The target is a metal-binding protein from Limimaricola: MKTIRTLATATVFGFAALPVLAQSMTLHKDPNCGCCTAHAEYLRENGFEVEIRETYDLATVNKEAGVPLGQQGCHTAVVDGYAISGHVPADLIKRFLEEKPEGAIGLTLPGMPMGAPGMGDDPEAQLDVMLIDAEGVSHPYPAE

The starting design is a 90-residue minibinder: GMKITKKEFVALMFNIFQEMFGPSDDDDDVYRDIEDKVDGIDELSADDLSDELLEKLIDLFRDYAPDHFNEEHLKMLRRRYYNVKKLLAQ

Structure prediction before any mutation:
């Protein structure tokens, strides 16, 4: 009789694989955005549980999430009450969720810059990720 | 109703273009050509988002991507444009 003892051992020590941080997110995208789906898969590979929600009304999603009209990416994920708009690198999202900057609404990477995650994945790409504050004003949020 | 700045509107339309076709060497020209369609307007209300302006944007997108702009792109641009107009009309 083959016992399942080896599976249990690996699972027990690795149970801290899901960190204490809220890692579930809902990613809202236009049905016609393929690169948005690629970003969702990238986020899943980086430890997030991502539910994709297609919407024909991304404008309302962004308004309700607090993402100003001029500061939007091509999709918006909601995680732990924060908005993550656009192709934001996973490391920046994780740092933001650990820091919980006071008054911050979320992060945005406006547009679809070449080399962003899900858009060529170039680690040398200069990505101007911005933090959105409580007044809806964006500030640089660099990759450190 | 509310208003948005010209800069905000142009950024929204440019983002839609990039969602359709990705970034390209033409991006600065596309951005400027969108900006030209609303030249002389500092802020836009829902009434400024006219059917005529939408047709100009459709023509602009089609001209930059004549082999790729298709019926799904047309539906997407029209939908996204009127969703912004609806938001401004609230």
């Amino acid at each position: 009789m083959k016992t399942i003892r080896t599976l249990a051992t690996a699972t027990v020590f690795g149970f801290a694989a899901l960190p204490v941080l809220a890692q579930s997110m809902t990613l809202h995208k236009d049905p016609n955005c393929g690169c948005c789906t690629a970003h969702a898969e990238y986020l899943r590979e980086n430890g997030f549980e991502v539910e994709i929600r297609e919407t024909y009304d991304l404008a309302t999603v962004n308004k309700e999430a607090g993402v100003p009209l001029g500061q939007q990416g091509c999709h918006t994920a909601v995680v732990d009450g924060y908005a993550i708009s656009g192709h934001v690198p996973a490391d920046l999202i994780k740092r933001f969720l650990e820091e919980k900057p006071e008054g911050a609404i979320g992060l945005t990477l406006p547009g679809m810059p070449m080399g962003a995650p899900g858009m060529g994945d170039d680690p040398e790409a200069q990505l101007d990720v911005m933090l959105i504050d409580a007044e809806g004003v964006s500030h640089p949020y660099p990759a450190e | 109703g509310m208003k948005i700045t010209k800069k905000e509107f142009v950024a929204l339309m440019f983002n839609i273009f990039q969602e359709m076709f990705g970034p390209s060497d033409d991006d600065d020209d596309v951005y400027r050509d969108i900006e030209d369609k609303v030249d002389g307007i500092d802020e836009l209300s829902a009434d400024d988002l006219s059917d005529e302006l939408l047709e100009k944007l459709i023509d602009l997108f089609r001209d930059y991507a004549p082999d790729h702009f298709n019926e799904e792109h047309l539906k997407m641009l029209r939908r996204r444009y009127y969703n912004v107009k609806k938001l401004l009309a609230q």

All structures and binding changes described here are computed predictions, not measurements.

Q: What does R32K, in the binder's second helix, do?

A: It is predicted to be neutral. Neither arginine nor lysine holds a contact with the target here, and the swap preserves the positive charge. The starting design remains the baseline.

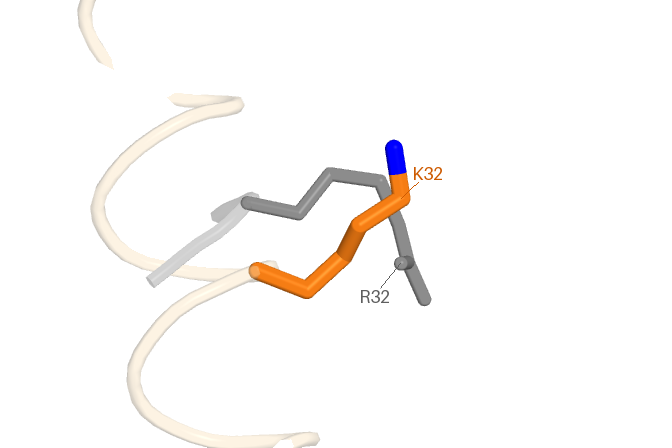
R32K is shown with the old side chain in gray and the new in orange; target residues would be blue, but none is near enough to draw. Dashes in these pictures mark polar contacts in a single prediction; a bond that most other predictions lack is treated as absent in the text.

Q: How about S50T, in a binder loop?

A: The calculation is indifferent to it. Threonine adds a methyl group, but like serine it stays out of the interface, and the swap is not kept.

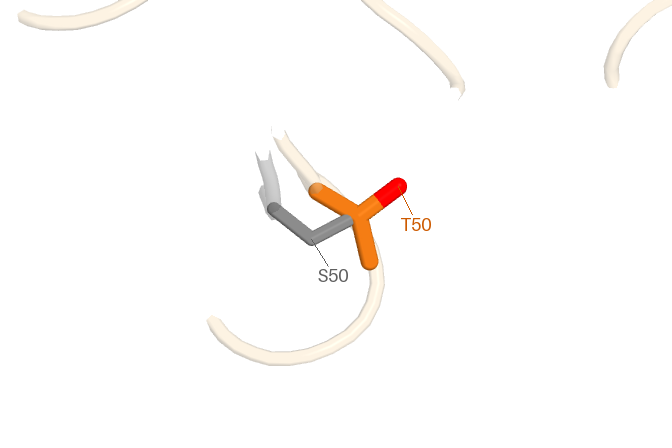
S50T is shown, with no target residue close enough to draw.

Q: What happens with K86R, in the binder's fourth helix?

A: This mutant is predicted to bind more tightly. Lysine only grazes the target's D57, whereas arginine forms a salt bridge with it. The charge is unchanged, so the gain probably comes from arginine's longer reach and its guanidinium group, which pairs well with a carboxylate. K86R joins the baseline.

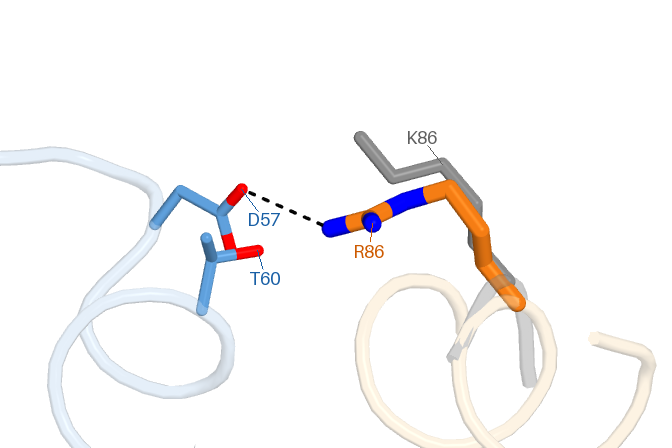
K86R is shown beside target residues D57 and T60.

Q: How does S50T fare on this baseline?

A: It is again predicted to be neutral. Neither side chain engages the target, and serine stays.

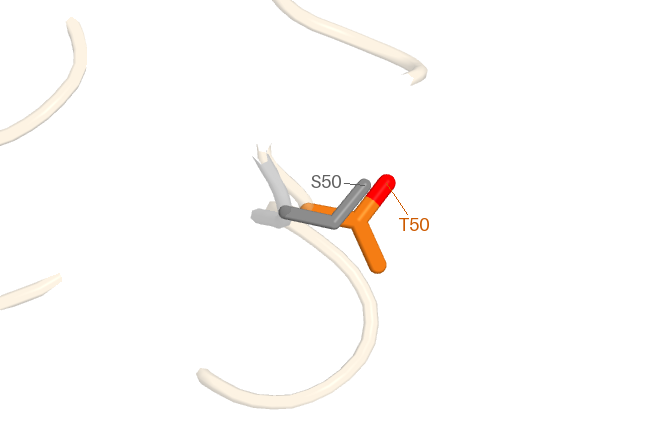
S50T appears with no target residue in range.

Q: What comes of combining M20A/P23Y/K75E/N83Q?

A: The mutant is disfavored by the calculation and set aside. In the baseline, the binder's loop residue P23 rests against target M114 and M119, and its N83 hydrogen-bonds to the backbone of target Y56. Binder M20 and K75 have no lasting contacts. A bulky tyrosine might fit poorly against the methionines, or the longer glutamine might misplace its amide, but the mutant cannot be placed reliably and no single swap can be blamed.

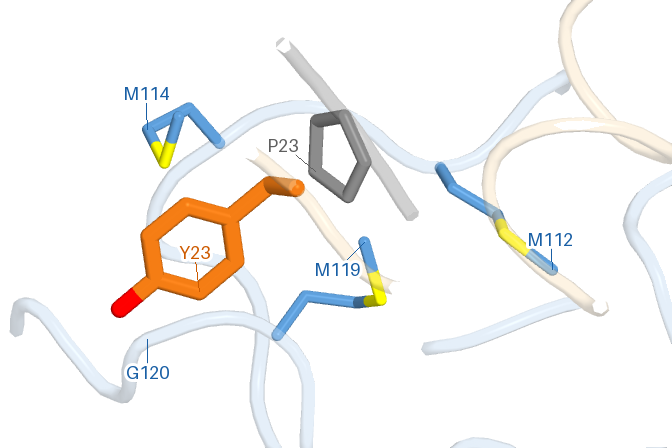
P23Y is shown with target M112, M114, M119 and G120.

Q: And E8Y/L12F/N15Y/R80I?

A: This set is predicted to be severely damaging and is dropped. Along the baseline's first helix, E8 lies against target G70, L12 meets target L69, and N15 hydrogen-bonds to the backbone of target Q72. Aromatic rings at all three sites could crowd that close approach, while isoleucine cannot replace the salt bridge from binder R80 to target D30. These remain guesses, since the mutant's binding geometry is uncertain.

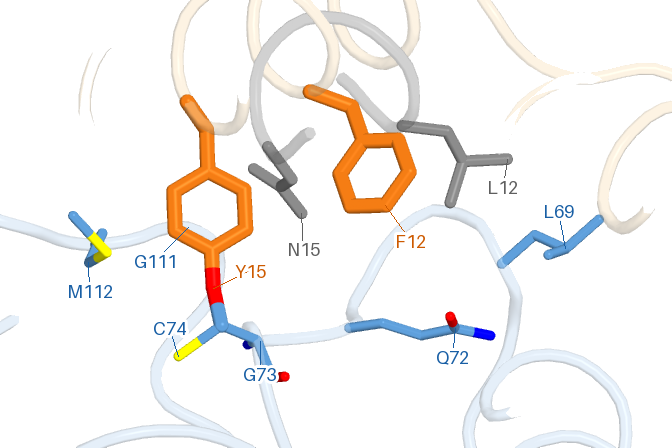
N15Y and L12F are shown with target L69, Q72, G73, C74, G111 and M112.

Q: What does R32K do now that the binder carries R86?

A: It is predicted to be tolerated, without gain. Position 32 still makes no steady contact. Elsewhere, binder E19 picks up packing against target C33, and binder M76 against target D30, but the baseline does not change.

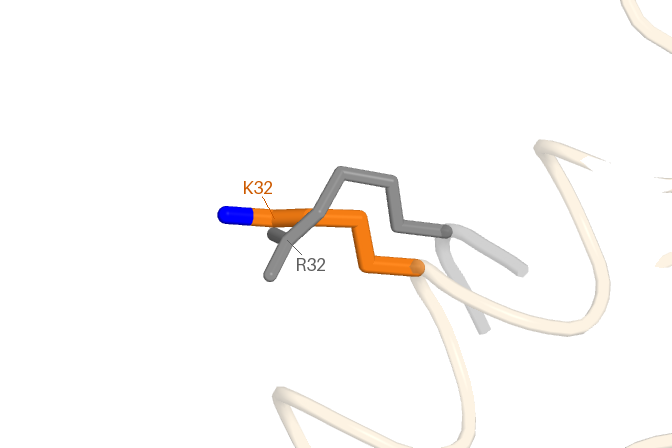
R32K is shown, with no target residue near enough to appear.

Q: What follows from R86A?

A: The mutant is predicted to bind more weakly. Alanine is short and uncharged, and the salt bridge to target D57 disappears. That supports the idea that the bridge helps in this pose, and arginine stays.

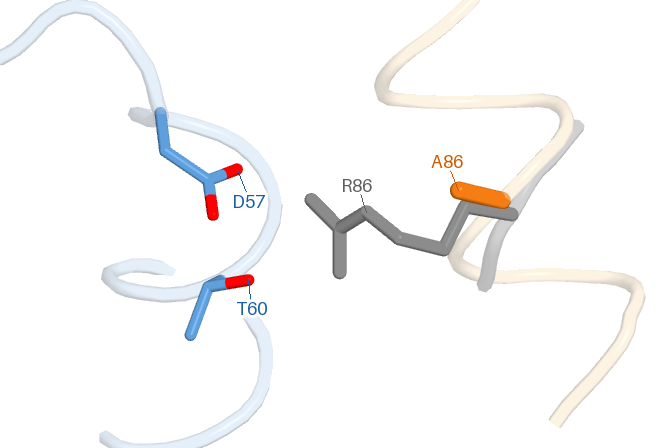
R86A is shown with target D57 and T60.

Q: How does E8R/P23F/R80L/N83D turn out?

A: The calculation strongly disfavors it, and it is not kept. The swaps alter binder residues that meet target G70, M114 and M119, D30, and the Y56 backbone, respectively. Leucine cannot form a salt bridge with target D30, and aspartate at binder position 83 would put negative charge near target D57. Either could hurt, but without a dependable model of the complex the cause stays open.

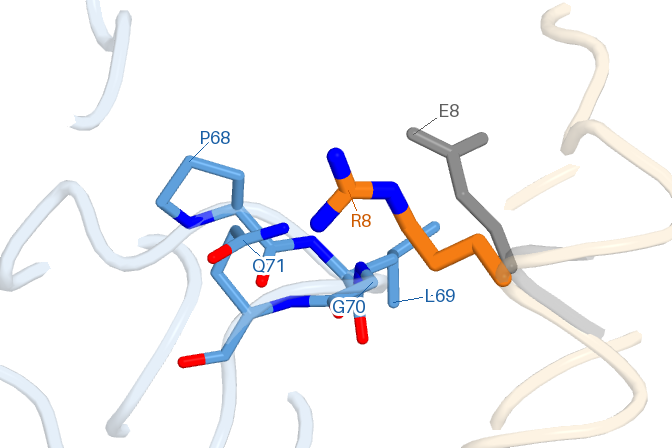
E8R is laid onto the earlier design's pose, beside target P68, L69, G70 and Q71.

Q: What about E55D, in the binder's third helix?

A: It is predicted to be neutral. The acidic side chain shortens by one carbon, and neither version engages the target. The baseline stands.

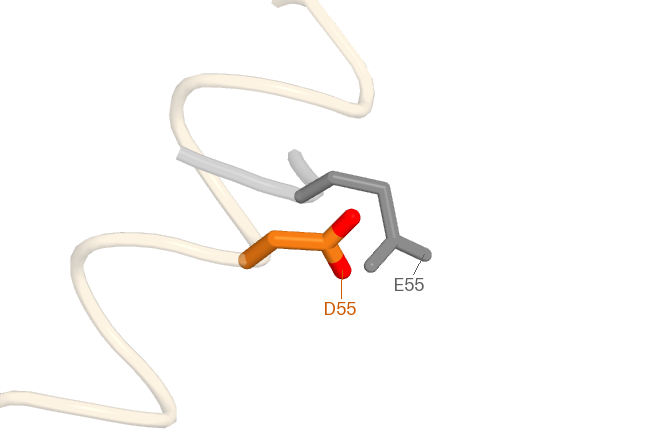
E55D is shown, with no target residue within drawing distance.

Q: What does R79H do in the binder's fourth helix?

A: It is predicted to be deleterious. Arginine forms a salt bridge with target D30, hydrogen-bonds to the backbone of target Y56 and leans against that residue. Histidine, shorter and mostly uncharged, keeps only the packing. New contacts elsewhere, including binder V84 against target L69, apparently do not make up for the lost polar ones, so R79 stays.

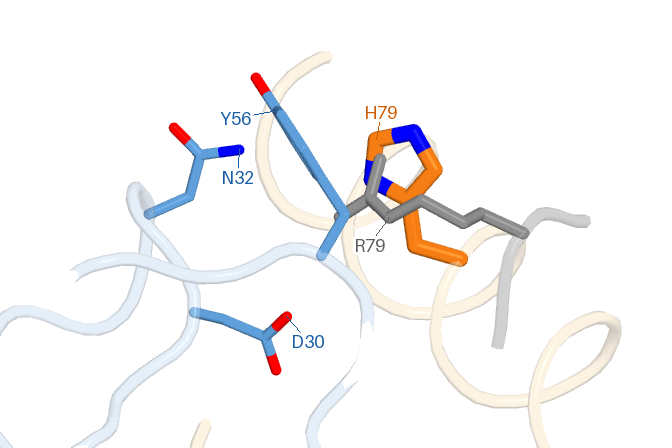
R79H is shown with target D30, N32 and Y56.

Q: And L87Y, farther along that helix?

A: This mutant is predicted to bind far more weakly and is discarded. Leucine sits against the target's small A59, and a tyrosine ring may be too large for that space. The mutant has no trustworthy pose to confirm this.

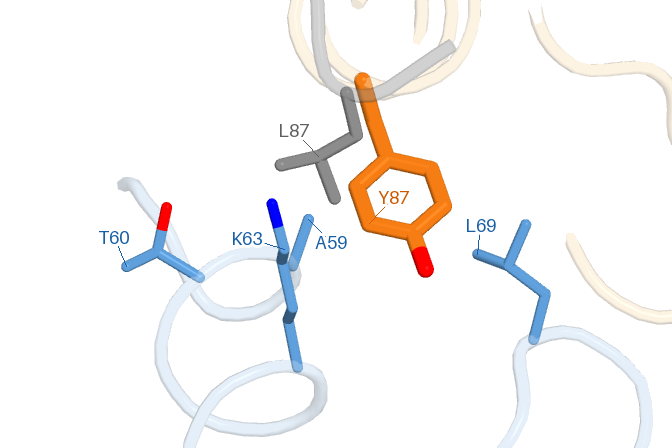
L87Y is shown with target A59, T60, K63 and L69.

Q: What happens with E8A, in the binder's first helix?

A: It is predicted to be beneficial and enters the baseline. Glutamate lies against target G70, while alanine only brushes target L69 and G70. Elsewhere, binder M76 gains packing against target D30, and binder E19 meets target C33 but also nears the like charge of D30. These mixed changes do not clearly explain the gain.

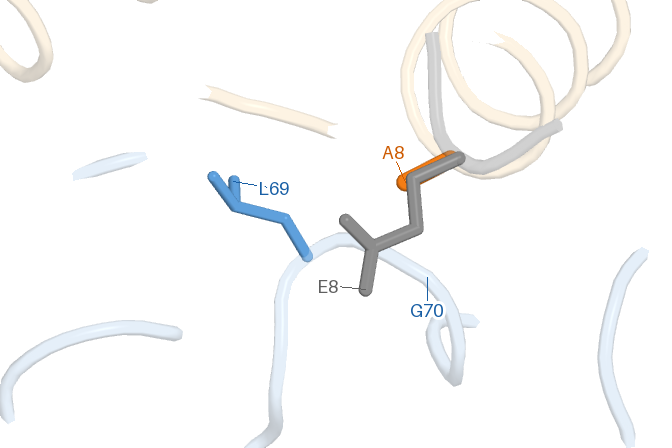
E8A is shown beside target L69 and G70.

Q: How does R80Y, in the binder's fourth helix, fare?

A: The calculation favors it, and it becomes the baseline. Arginine's salt bridge to target D30 is lost, but tyrosine nestles against target L58 and A59 and hydrogen-bonds to target N62 and Q72. A ring tipped with a hydroxyl seems well suited to this partly nonpolar, partly polar patch.

The pose also shifts. Binder A8 and A11 settle against target L69 and G70, and binder N15 gains a hydrogen bond to the G70 backbone. Binder E19 leaves target D30 and C33, perhaps easing repulsion, while binder P23 loses touch with target M119.

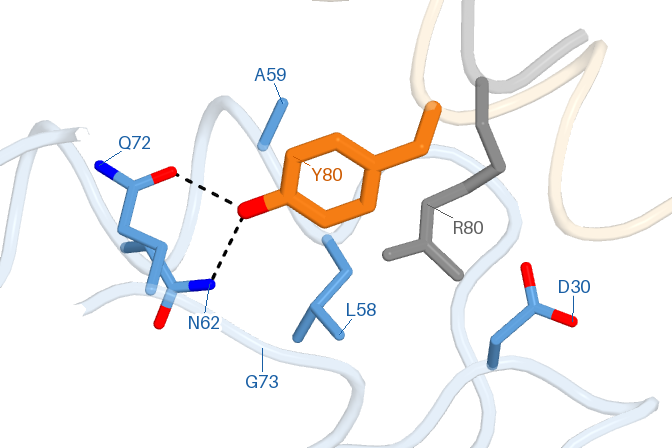
R80Y is shown with target D30, L58, A59, N62, Q72 and G73.

Q: What is the effect of L12F/N15E/E19Q/E72D?

A: It is predicted to be highly deleterious, so the baseline holds. Before the swaps, binder N15 hydrogen-bonds to the target backbone at G70 and Q72, and binder E19 does so at C74. Binder L12 touches target L69 and Q72, and binder E72 touches target N32. Exchanging amides and acids changes which groups can donate hydrogen bonds, which could spoil the backbone pairing. The mutant's placement is unreliable, however, and the swaps cannot be judged separately.

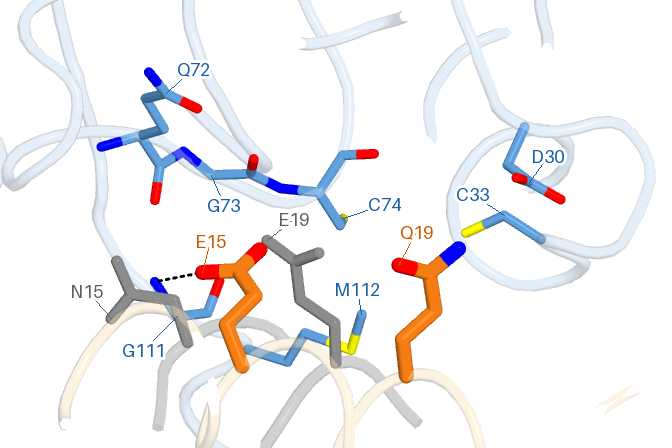
N15E and E19Q are shown with target residues including Q72, G73, C74 and G111.

Q: What about I4V/A8E/S50T/R86H?

A: This combination is predicted to be advantageous, and all four swaps are carried forward. Binder positions 4 and 8 touch target L69 both before and after, while positions 50 and 86 have no steady contact in either design. R86 has already lost its salt bridge in this baseline, which may be why it can now be replaced.

The new packing lies elsewhere: binder P23, K75 and R79 meet target M119, N32 and D30, respectively. No swap can take the credit alone, and the return of glutamate suggests that position 8 does not require alanine.

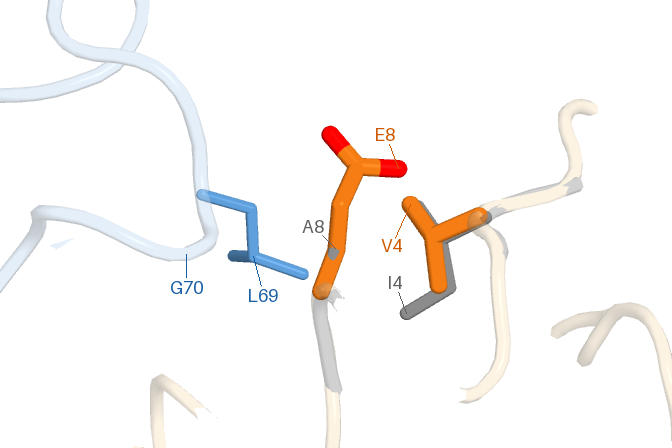
A8E and I4V are shown with target L69 and G70.

Q: What does the charge reversal K75E do in the binder's fourth helix?

A: It is predicted to be tolerated but brings no gain, so lysine stays. Lysine rests against target N32, whereas glutamate hydrogen-bonds to it. Meanwhile binder R79 loses its hydrogen bond to N32 and its packing against target D30, and binder E72 now bonds to N32 through backbone. The trades appear to cancel.

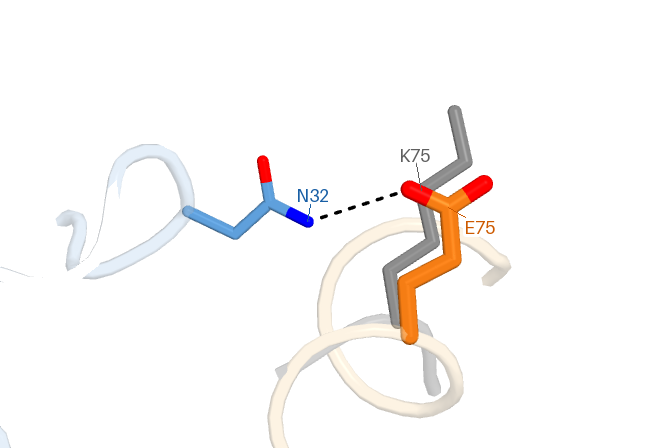
K75E is shown beside target N32.

Q: How does N15R, in the binder's first helix, turn out?

A: It is strongly disfavored by the calculation and is not kept. Asparagine hydrogen-bonds to the target backbone at G70 and Q72 and tucks against target P110 and G111. Arginine reaches the backbone of target Q71, Q72 and L109 and also bonds to target T108, but binder E19, K75 and R79 all lose some packing. Despite its new bonds, the long, charged side chain may fit this site less well than a compact amide.

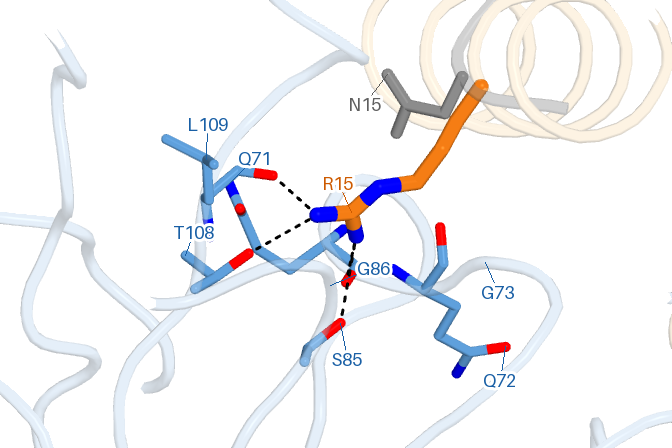
N15R is shown with target residues including Q71, Q72, T108 and L109.

Q: And E19F, one turn along the helix?

A: Much weaker binding is predicted, and glutamate stays. Phenylalanine keeps the packing against target G73, C74 and G111 and adds M112, but it cannot hydrogen-bond to the C74 backbone. Binder N15 also loses its hold on target G70 and P110, and binder L12 parts from target Q72. The ring probably both removes a polar anchor and unsettles its neighbors.

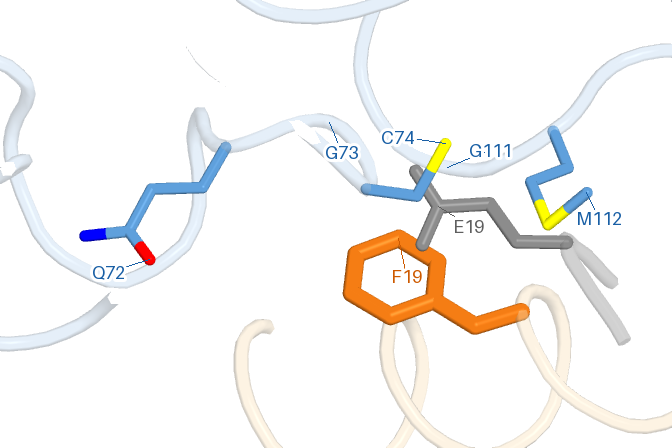
E19F is shown with target Q72, G73, C74, G111 and M112.

The best design differs from the start by I4V/S50T/R80Y/K86H and is predicted to bind far more tightly, with a confidently modelled interface: GMKVTKKEFVALMFNIFQEMFGPSDDDDDVYRDIEDKVDGIDELSADDLTDELLEKLIDLFRDYAPDHFNEEHLKMLRRYYYNVKHLLAQ

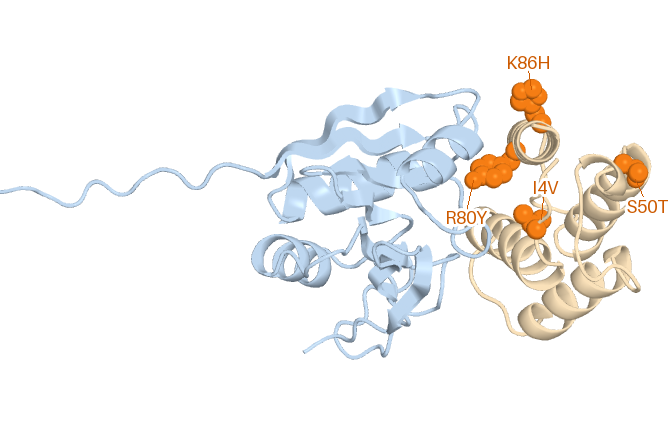
The final complex is shown with the target in pale blue, the binder in pale orange and the side chains that differ from the start as orange spheres.

Against this target, the predictions favor an interface carried by the binder's first and fourth helices. On the first, they favor polar side chains that pair with the target's loop backbone: N15 with target G70 and Q72, Q18 with target M112, and E19 with target C74. Around these, the binder's nonpolar V4, L12 and V84 cover target L69, and its P23 lies against target M112, M114 and M119, though none of those four positions is tested alone.

On the fourth helix, the predictions favor arginine at 79 to pair with target D30, tyrosine at 80 to pack and hydrogen-bond among target L58, A59, N62 and Q72, and leucine at 87 against target A59. Binder M76 adds packing around target C33, and binder N83 bonds to target Y56 and D57. Arginine at 86 appears useful while it can reach target D57, and binder positions 32, 50, 55 and 75 accept the swaps tried. The calculations argue against arginine at 15, aromatic rings at 19 or 87, and histidine at 79, and they disfavor every combined mutant that replaces the binder's N15 or N83.